Substitutions in an antibody Fv against a Bacillus ArsR family regulator

The target is an ArsR family transcriptional regulator from Bacillus.

Target sequence: MLNDNVIKFKALADETRLKILYEISQNNRLCVSDLQEIFKMPQSKMSYHLKLLLSSKIITKHNQAQWSFYEVNHEEIKKLVSPAVYEMLIKRAVESK

Starting antibody Fv, numbered sequentially along each chain: VH: QVQLQESGPGLVKPSETLSLTCTVSGFDLSLAFLHWVRQAPGKGLEWLGVIDHDGNTAYNTPFTSRLTISVDTSKNQFSLKLSSVTAADTAVYYCARELAQAQEHWGQGTLVTVSS VL: EIVLTQSPDFQSVTPKEKVTITCRASQSVDTDLHWYQQKPDQSPKLLIKHASTLLSGIPSRFSGSGSGTDFTLTINSLEAEDAATYYCQQTLFMLTTFGQGTKLEIK

Co-folded model of the target and the binder:
């Protein structure tokens, strides 16, 4: 629906969330502690961004024992953007940093 | 800079409990996963278990009845206890810090010999 | 349990040669496969994470490839300092496992 797509585009319309999405994609899955360390960001700020990405279904959350991991929802992104934009958001260049 | 250092007795008698401490610095313990890995002389790496800052653990299946991993965040220390040891538990014991699934930082390792 | 089988167990190699080490998983681990180097009397050192991502400070002669069950570590022009034992590790689930190791020696 159009409202669902607006929520997804709003979730992607932020430089920090695009970087978070990229980092999750490069590492297959990350927990909140991984992301806090990578971004040097407090838990409350990271949780805010993860909530927006989760609620838009751009990422998914999976539990293993008492630990929660976040993964990129590749199929939802592919439905939303062109292959060229998908590559820019998710796949690193041949040498990505 | 991240540092990890294992310490404990180098000799343990059969049937007793092996106790090791890993003292850490240079990273936020509230964000860390800490692994214990051992290596018998001339053999490969054997994963023992992992712990987070809240004390949640997962153990390698053969060790679930004998292994206890714990954390004391006030001392920046992680501990390993392995009960009822035999000569098969003679190994170099490593602690290692995980970031994004892989063990990027390792201690020097400490040799523990199980002998009468 | 996911079993990782490395090949070969041992290889004696001439400097400047290309070396290929393989790791086969008993079931798919996606790209949650990492490579470590261990020199005698030293701790393991992470070389490559997530199948192909080279860590900072690791020489560019090292590379990794693969996904699913079949993975390769390549050293394009072996140097004497590369004599070591190499381990693969899977981390798809919290119960991680290591391969049995591949020892490289300089001929």
């Amino acid at each position: 629906m159009l409202n669902d797509n607006v929520i997804k585009f709003k979730a992607l319309a932020d430089e920090t969330r695009l970087k978070i999405l990229y980092e999750i994609s490069q590492n297959n899955r990350l927990c909140v502690s991984d992301l806090q360390e990578i971004f040097k960001m407090p838990q409350s700020k990271m949780s805010y961004h993860l909530k927006l990405l989760l609620s838009s279904k751009i990422i998914t959350k999976h539990n293993q024992a008492q630990w929660s991991f976040y993964e990129v929802n590749h199929e939802e992104i592919k439905k939303l953007v062109s292959p060229a934009v998908y590559e820019m958001l998710i796949k690193r260049a041949v040498e990505s940093k | 800079q991240v540092q990890l250092q294992e310490s404990g007795p180098g000799l343990v008698k059969p049937s007793e409990t092996l106790s090791l401490t890993c003292t850490v610095s240079g990273f936020d313990l509230s964000l860390a996963f800490l692994h214990w890995v051992r290596q018998a002389p001339g053999k490969g790496l054997e994963w023992l278990g992992v712990i987070d800052h809240d004390g949640n653990t997962a153990y390698n299946t053969p060790f679930t009845s004998r292994l206890t991993i714990s954390v004391d965040t006030s001392k920046n220390q992680f501990s390993l206890k392995l009960s009822s040891v035999t000569a098969a538990d003679t190994a170099v014991y490593y602690c290692a810090r995980e970031l994004a699934q892989a063990q990027e930082h390792w201690g020097q390792g400490t040799l523990v010999t199980v002998s009468s | 349990e996911i079993v990782l089988t490395q090949s070969p167990d041992f290889q004696s190699v001439t400097p400047k040669e290309k070396v290929t080490i393989t790791c086969r998983a008993s079931q798919s681990v996606d790209t949650d496969l990492h490579w470590y180097q261990q020199k005698p009397d030293q701790s393991p050192k992470l070389l490559i994470k997530h199948a192909s991502t080279l860590l900072s400070g690791i020489p560019s002669r090292f590379s990794g490839s693969g996904s699913g069950t079949d993975f390769t570590l390549t050293i394009n022009s072996l140097e004497a300092e590369d004599a070591a034992t190499y381990y693969c590790q899977q981390t798809l689930f919290m119960l991680t496992t290591f391969g049995q190791g591949t020892k490289l020696e300089i001929k």

All structures and outcomes here are predicted by computer, and none has been tested in an experiment.

Trial 1. Heavy-chain p.Phe33Asp and p.Asp52His change two residues that rest against target Trp67. Phe33 also touches target Cys31, and Asp52 hydrogen-bonds to the tryptophan. With these substitutions, predicted affinity falls sharply. The variant has no reliable pose, but disturbing two partners of the same ring is a plausible cause.

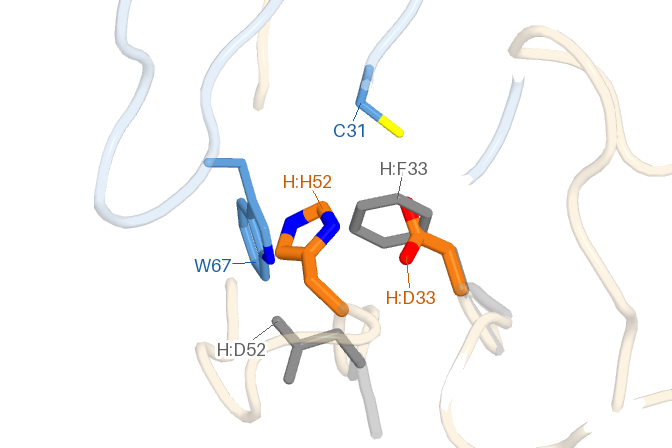
Heavy-chain p.Phe33Asp and p.Asp52His overlaid on the earlier pose by target Cys31 and Trp67, with old side chains gray, new ones orange and target residues blue. Throughout, dashed lines are the polar contacts of just the one model drawn; a bond that most other predictions lack is treated as absent in the text.

Trial 2. Heavy-chain p.Ala100Tyr enlarges a residue that touches target Asn27 and hydrogen-bonds through its backbone to target Asp34. This variant is predicted to bind worse. Its contacts are uncertain, though a spot where the backbone comes so close may have little room for a ring.

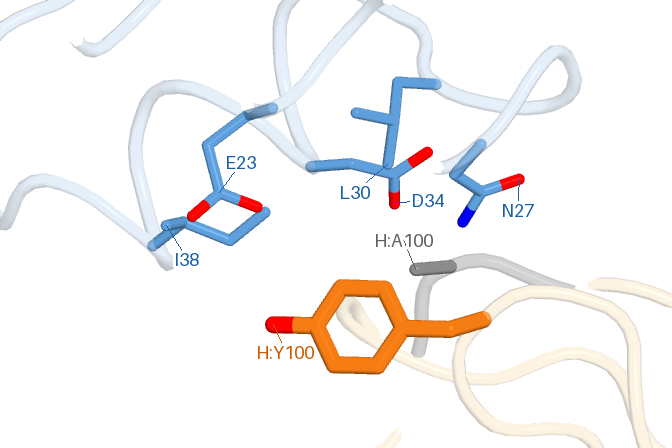
Heavy-chain p.Ala100Tyr with target Asn27, Leu30, Asp34 and Ile38.

Trial 3. Light-chain p.Thr31Asp replaces a hydrogen-bond partner of target Asn28. The computed result is much weaker binding. No dependable structure emerges. Aspartate cannot donate a hydrogen bond as threonine's hydroxyl can, and it may crowd negative charge between light-chain Asp30 and Asp32.

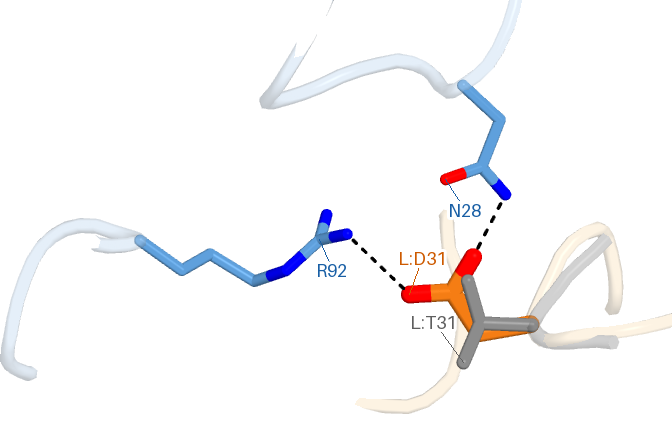
Light-chain p.Thr31Asp with target Asn28 and Arg92.

Trial 4. Heavy-chain p.Ser30Lys comes with p.Lys49Asp in the light-chain framework. The serine only grazes target Ser33, and the lysine target Asn27. With this pair, affinity is expected to drop steeply. The variant cannot be placed with confidence, and such faint original contacts do not explain the loss.

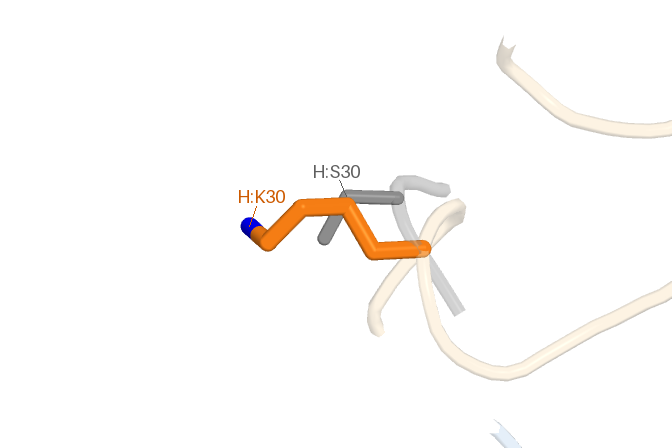
Heavy-chain p.Ser30Lys overlaid on the earlier pose, with no target residue close enough to draw.

Trial 5. Heavy-chain p.Ala102Ile alters a CDR-H3 residue that has no lasting contact with the target. The variant is predicted to bind far better and becomes the working design. Isoleucine makes no steady contact either, but heavy-chain Val50 now meets target Trp67. Heavy-chain Gln101 gains packing against target Phe69 while giving up hydrogen bonds to target Arg29 and the Asn27 backbone, and light-chain His50 moves its hydrogen bond to that backbone. The larger, branched side chain may act indirectly by settling the loop.

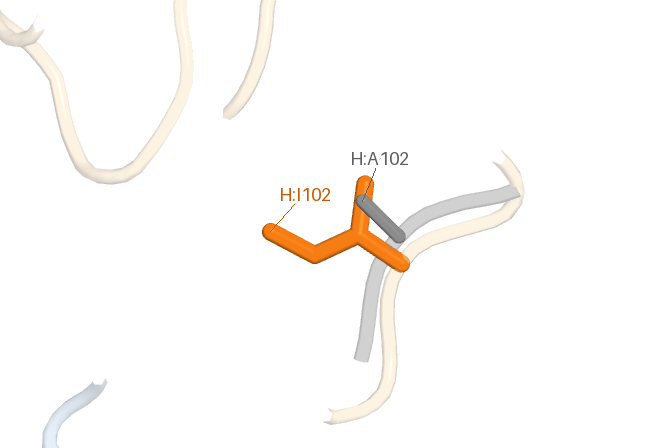
Heavy-chain p.Ala102Ile, with no target residue close enough to draw.

Trial 6. Heavy-chain p.Arg97Ala is paired with light-chain p.His50Tyr. The arginine forms a salt bridge with target Glu37, while the histidine lies against target Asn27 and Asn28 and bonds to the Asn27 backbone. Computed binding is much weaker, with no trustworthy pose. The missing salt bridge, the larger ring or both could be responsible.

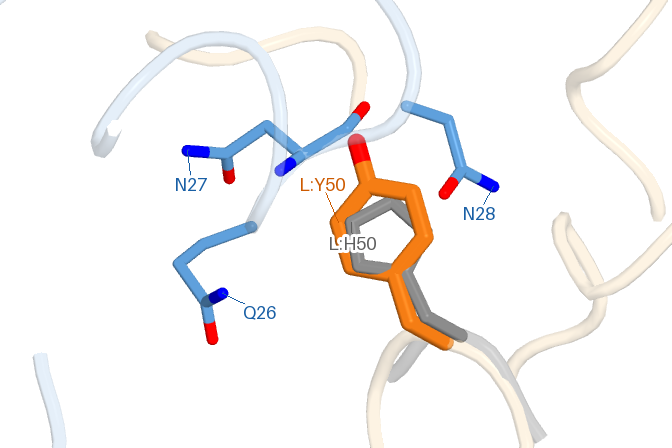
Light-chain p.His50Tyr overlaid on the earlier pose by target Gln26, Asn27 and Asn28.

Trial 7. Heavy-chain p.Asp28Ser changes a residue that brushes target Glu37, and light-chain p.Phe93Gly one that leans on target Gln64. With both in place, predicted affinity decreases. The glycine only skims target Arg29 and Gln64, and light-chain His50 loses its bond to the target Asn27 backbone. Removing the ring may cost packing and loosen CDR-L3, although this trial cannot separate the substitutions.

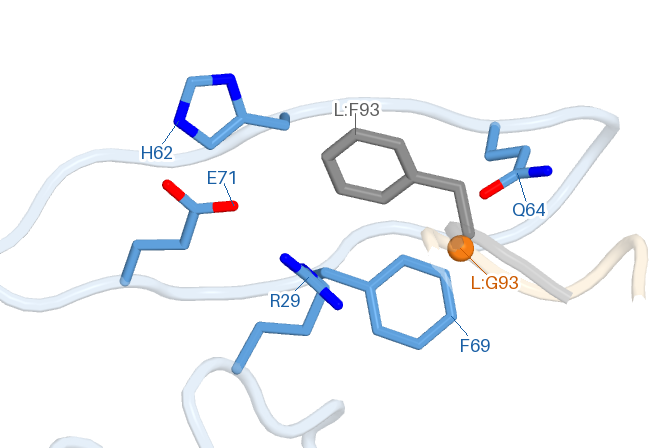
Light-chain p.Phe93Gly with target Arg29, Gln64 and Phe69.

Trial 8. Heavy-chain p.Arg97Asn and light-chain p.His50Leu replace, respectively, the salt-bridge partner of target Glu37 and the ring beside target Asn27 and Asn28. This variant is predicted to bind far worse, and its placement is unresolved. As in trial 6, the arginine's charge and the histidine's particular hydrogen-bonding geometry disappear together, so either may matter.

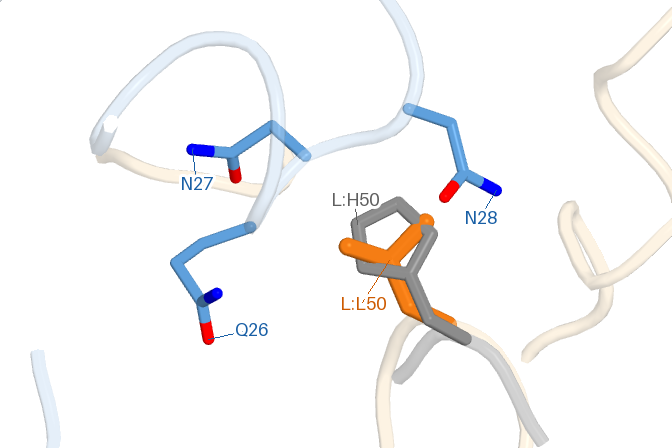
Light-chain p.His50Leu overlaid on the earlier pose by target Gln26, Asn27 and Asn28.

Trial 9. Heavy-chain p.Asp52Phe accompanies light-chain p.Met94Tyr. The aspartate hydrogen-bonds to target Trp67, and the methionine nestles against target Trp67 and Phe69. The calculation gives much weaker binding. The new phenylalanine still touches Trp67, but the tyrosine merely grazes target Gln64. Despite some new contacts elsewhere, heavy-chain Phe33 and Val50 both lose Trp67, suggesting that two added rigid rings disrupt the fit around it.

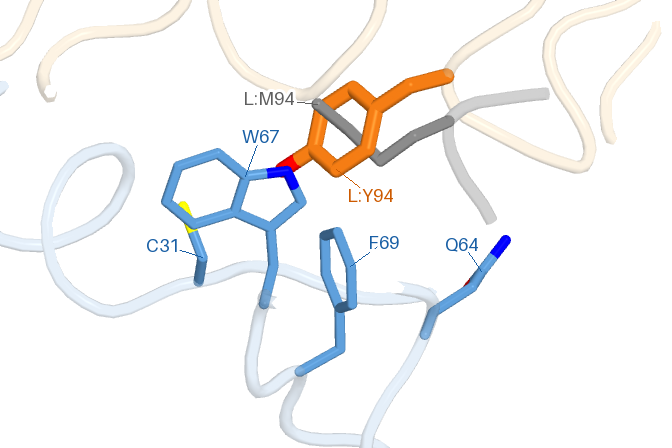
Light-chain p.Met94Tyr with target Cys31, Gln64, Trp67 and Phe69.

Trial 10. Heavy-chain p.Phe33Ile and p.Gln101Trp come together. Phe33 covers target Cys31 and Trp67, while Gln101 touches target Arg29 and Phe69 and bonds to the Arg29 backbone. With these changes, affinity is expected to fall a long way. The isoleucine shifts to target Ser33 and Asp34, the new tryptophan meets target Trp67 and Phe69, and heavy-chain Asp52 loses its hydrogen bond to Trp67. New hydrophobic contacts apparently cannot replace the original packing and polar bonds.

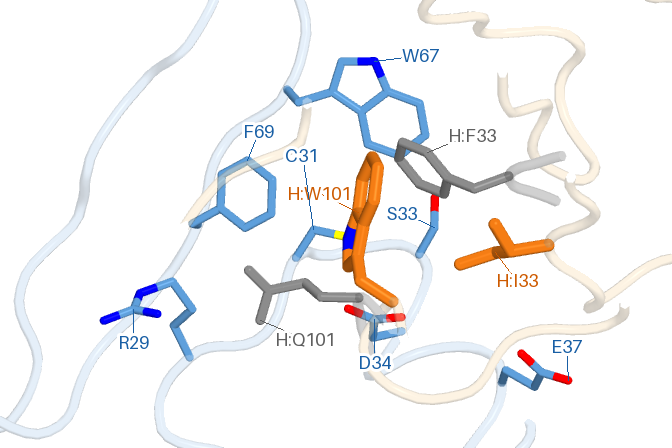
Heavy-chain p.Phe33Ile and p.Gln101Trp with target Arg29, Cys31, Ser33, Asp34, Trp67 and Phe69.

Trial 11. Heavy-chain p.Leu99Asp replaces a leucine lying against target Glu37. The variant is predicted to bind far worse. There is no firm pose to inspect, but a carboxylate near target Glu37 and Asp34 would probably be repelled, and it offers less nonpolar surface.

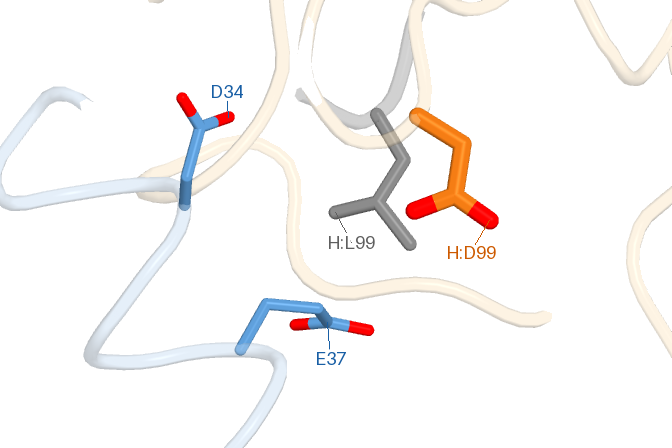
Heavy-chain p.Leu99Asp overlaid on the earlier pose by target Asp34 and Glu37.

Trial 12. Heavy-chain p.Leu31Tyr changes the residue that sits on Ser33, Gln36 and Glu37 of a target helix. Computed binding is much weaker. The new contacts cannot be assigned reliably, but a long, flat tyrosine may not fit a surface that accommodates leucine.

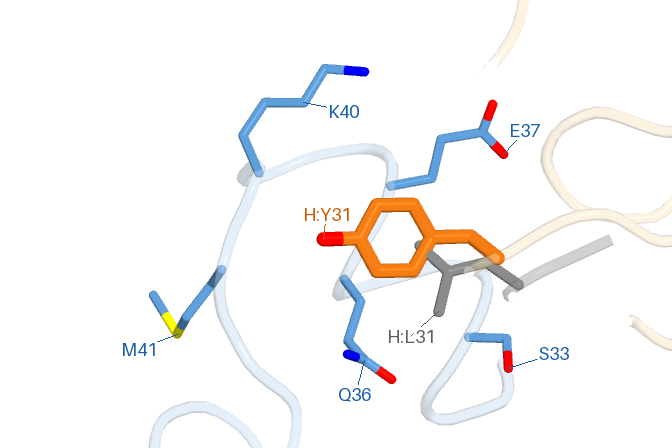
Heavy-chain p.Leu31Tyr with target Ser33, Gln36, Glu37, Lys40 and Met41.

Trial 13. Heavy-chain p.Leu31Lys and p.Ala100His replace that same leucine and the alanine next to target Asn27 and Asp34. With this pair, predicted affinity drops sharply, and no convincing pose results. Lysine might seem a match for target Glu37, yet the outcome agrees with trials 2 and 12, where compact nonpolar residues appear to fit better.

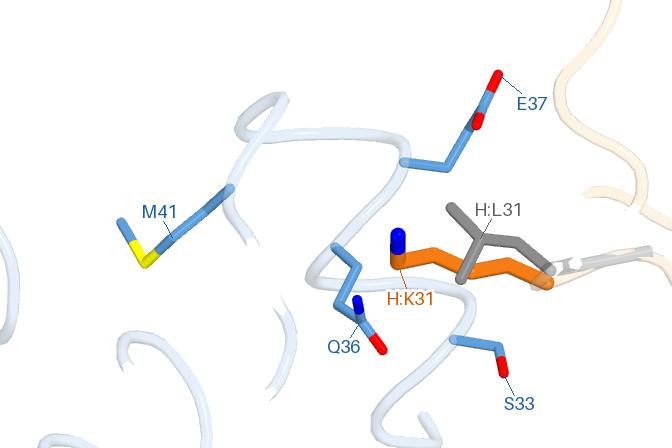
Heavy-chain p.Leu31Lys overlaid on the earlier pose by target Ser33, Gln36, Glu37 and Met41.

Trial 14. Heavy-chain p.Ala58Leu joins light-chain p.Asp30Ser. The alanine touches target Trp67, and the aspartate has no steady target contact. This variant is predicted to bind better, and both substitutions enter the working design. Leucine reaches target Ala65 as well as Trp67, while the serine makes no steady contact. Heavy-chain Gln101 gains a hydrogen bond to target Asp34, and heavy-chain Leu99 slips off target Glu37. Broader hydrophobic coverage may explain the gain, though removing the charge could also contribute.

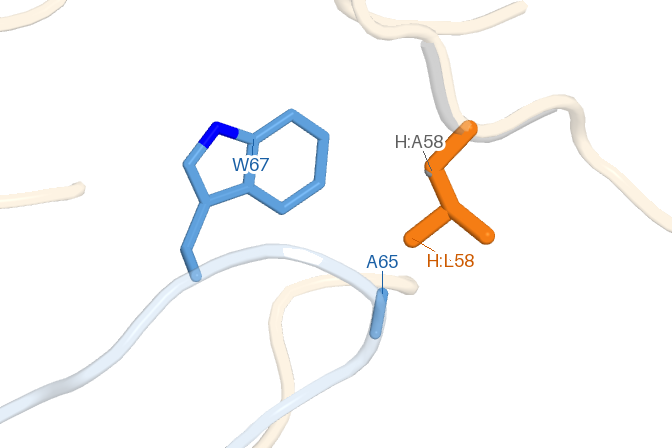
Heavy-chain p.Ala58Leu with target Ala65 and Trp67.

Trial 15. Heavy-chain p.Gln101Asn is combined with light-chain p.Asp32Trp. The glutamine bonds to target Asp34 and the Arg29 backbone and touches target Phe69. The aspartate hydrogen-bonds to target Asn28 and forms a salt bridge with Arg29. The computed outcome is much weaker binding. Asparagine keeps only the backbone bond, and tryptophan rests on Asn28 and Arg29 without either polar link. Shorter reach and lost charge pairing are both plausible causes.

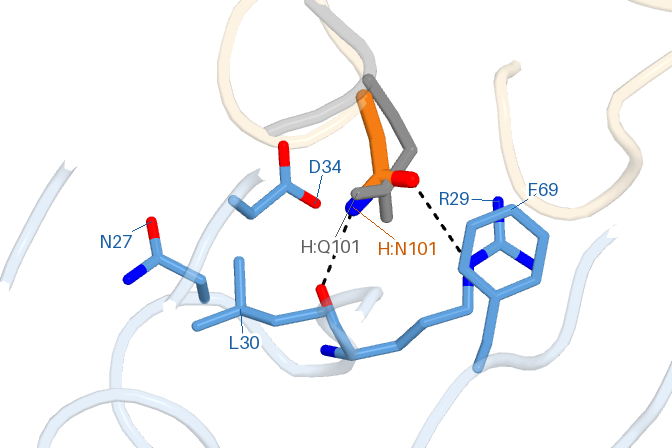
Heavy-chain p.Gln101Asn with target Arg29, Asp34 and Phe69.

Trial 16. Heavy-chain p.His53Gly and p.Asp54Ser shrink two CDR-H2 residues. The histidine just reaches target Ser33, and the aspartate has no consistent target contact. With these substitutions, predicted affinity increases, and the working design takes both. Neither new residue holds the target steadily. In the heavy chain, Leu99 regains target Glu37, Gln101 trades its bond with target Asp34 for one with target Arg29, and Asp28 approaches the like-charged Glu37. The benefit may come through loop shape, but the contacts do not settle this.

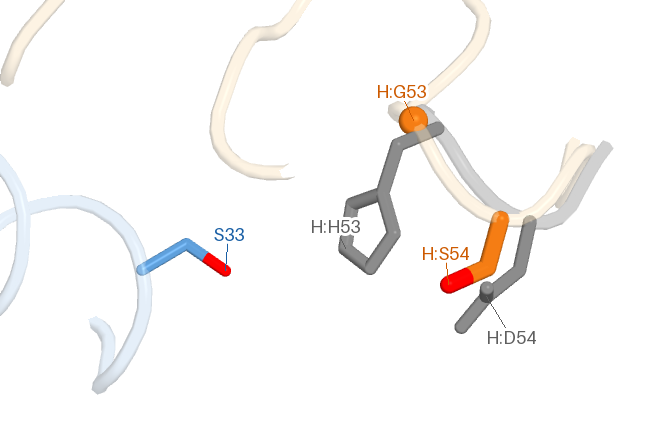
Heavy-chain p.His53Gly and p.Asp54Ser with target Ser33.

Trial 17. Heavy-chain p.Val50Ile lengthens a side chain at the fringe of target Trp67. The variant is predicted to bind about the same, so valine stays. Isoleucine makes equally marginal contact, suggesting that its extra carbon adds no useful packing.

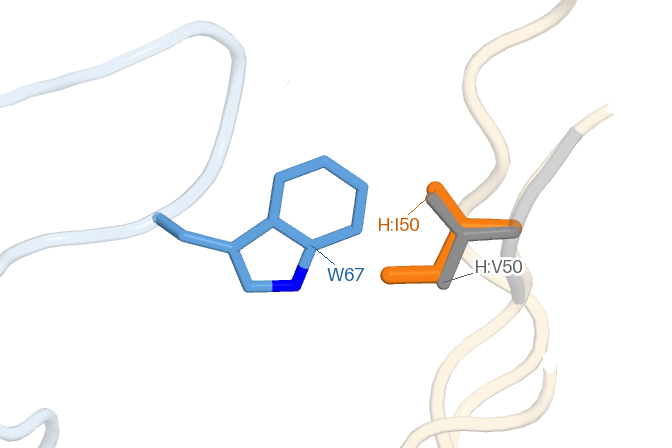
Heavy-chain p.Val50Ile with target Trp67.

Trial 18. Heavy-chain p.Asp28Ser, now alone, removes a negative charge near target Glu37. Computed binding is essentially unaltered, and the working design keeps aspartate. Serine only brushes Glu37, so any repulsion relieved is probably small. This points to light-chain p.Phe93Gly as the likelier cause in trial 7, although the backgrounds differ.

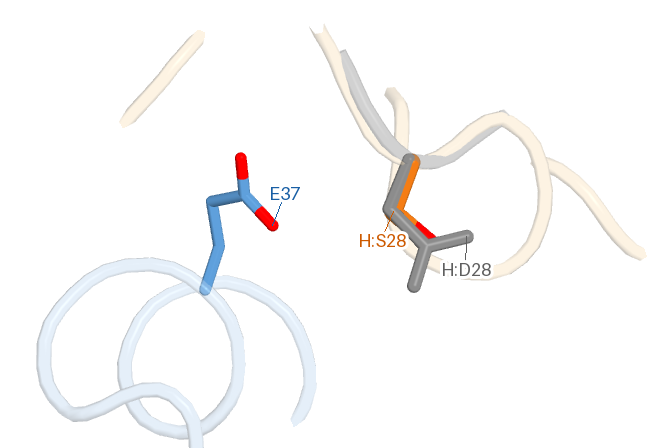
Heavy-chain p.Asp28Ser with target Glu37.

The best design overall is that of trial 16, predicted to bind far better than the start. It carries heavy-chain p.His53Gly, p.Asp54Ser, p.Ala58Leu and p.Ala102Ile, plus light-chain p.Asp30Ser.

Final sequence: VH: QVQLQESGPGLVKPSETLSLTCTVSGFDLSLAFLHWVRQAPGKGLEWLGVIDGSGNTLYNTPFTSRLTISVDTSKNQFSLKLSSVTAADTAVYYCARELAQIQEHWGQGTLVTVSS VL: EIVLTQSPDFQSVTPKEKVTITCRASQSVSTDLHWYQQKPDQSPKLLIKHASTLLSGIPSRFSGSGSGTDFTLTINSLEAEDAATYYCQQTLFMLTTFGQGTKLEIK

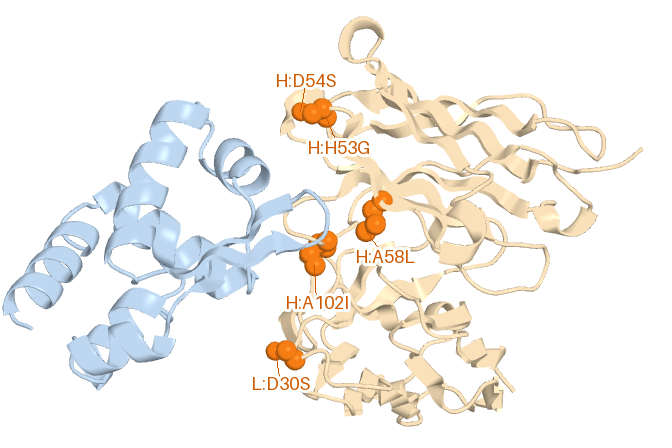
The whole final complex, with the target pale blue, the binder pale orange and side chains that differ from the start as orange spheres.

The predictions favor a binder that fits three patches of this target. Around target Trp67 and Phe69, they favor aromatic heavy-chain Phe33, hydrogen-bonding heavy-chain Asp52, aliphatic heavy-chain Leu58 and flexible light-chain Met94. Along the target helix from Ser33 to Ile38, they favor heavy-chain leucines at 31 and 99, a small residue at 100 and positive Arg97 opposite target Glu37. At target Asn27 to Arg29, they favor polar partners: light-chain Thr31, Asp32 and His50, and heavy-chain Gln101. Away from direct contact, they prefer heavy-chain Ile102 and small residues at heavy-chain 53 and 54.

Many of these preferences rest on paired substitutions, which leaves individual contributions uncertain. Overall, the predictions argue against bulky rings at snug positions, new negative charge at heavy-chain 99 or light-chain 31, stripping the ring from light-chain 93, and giving up the salt bridges to target Arg29 and Glu37.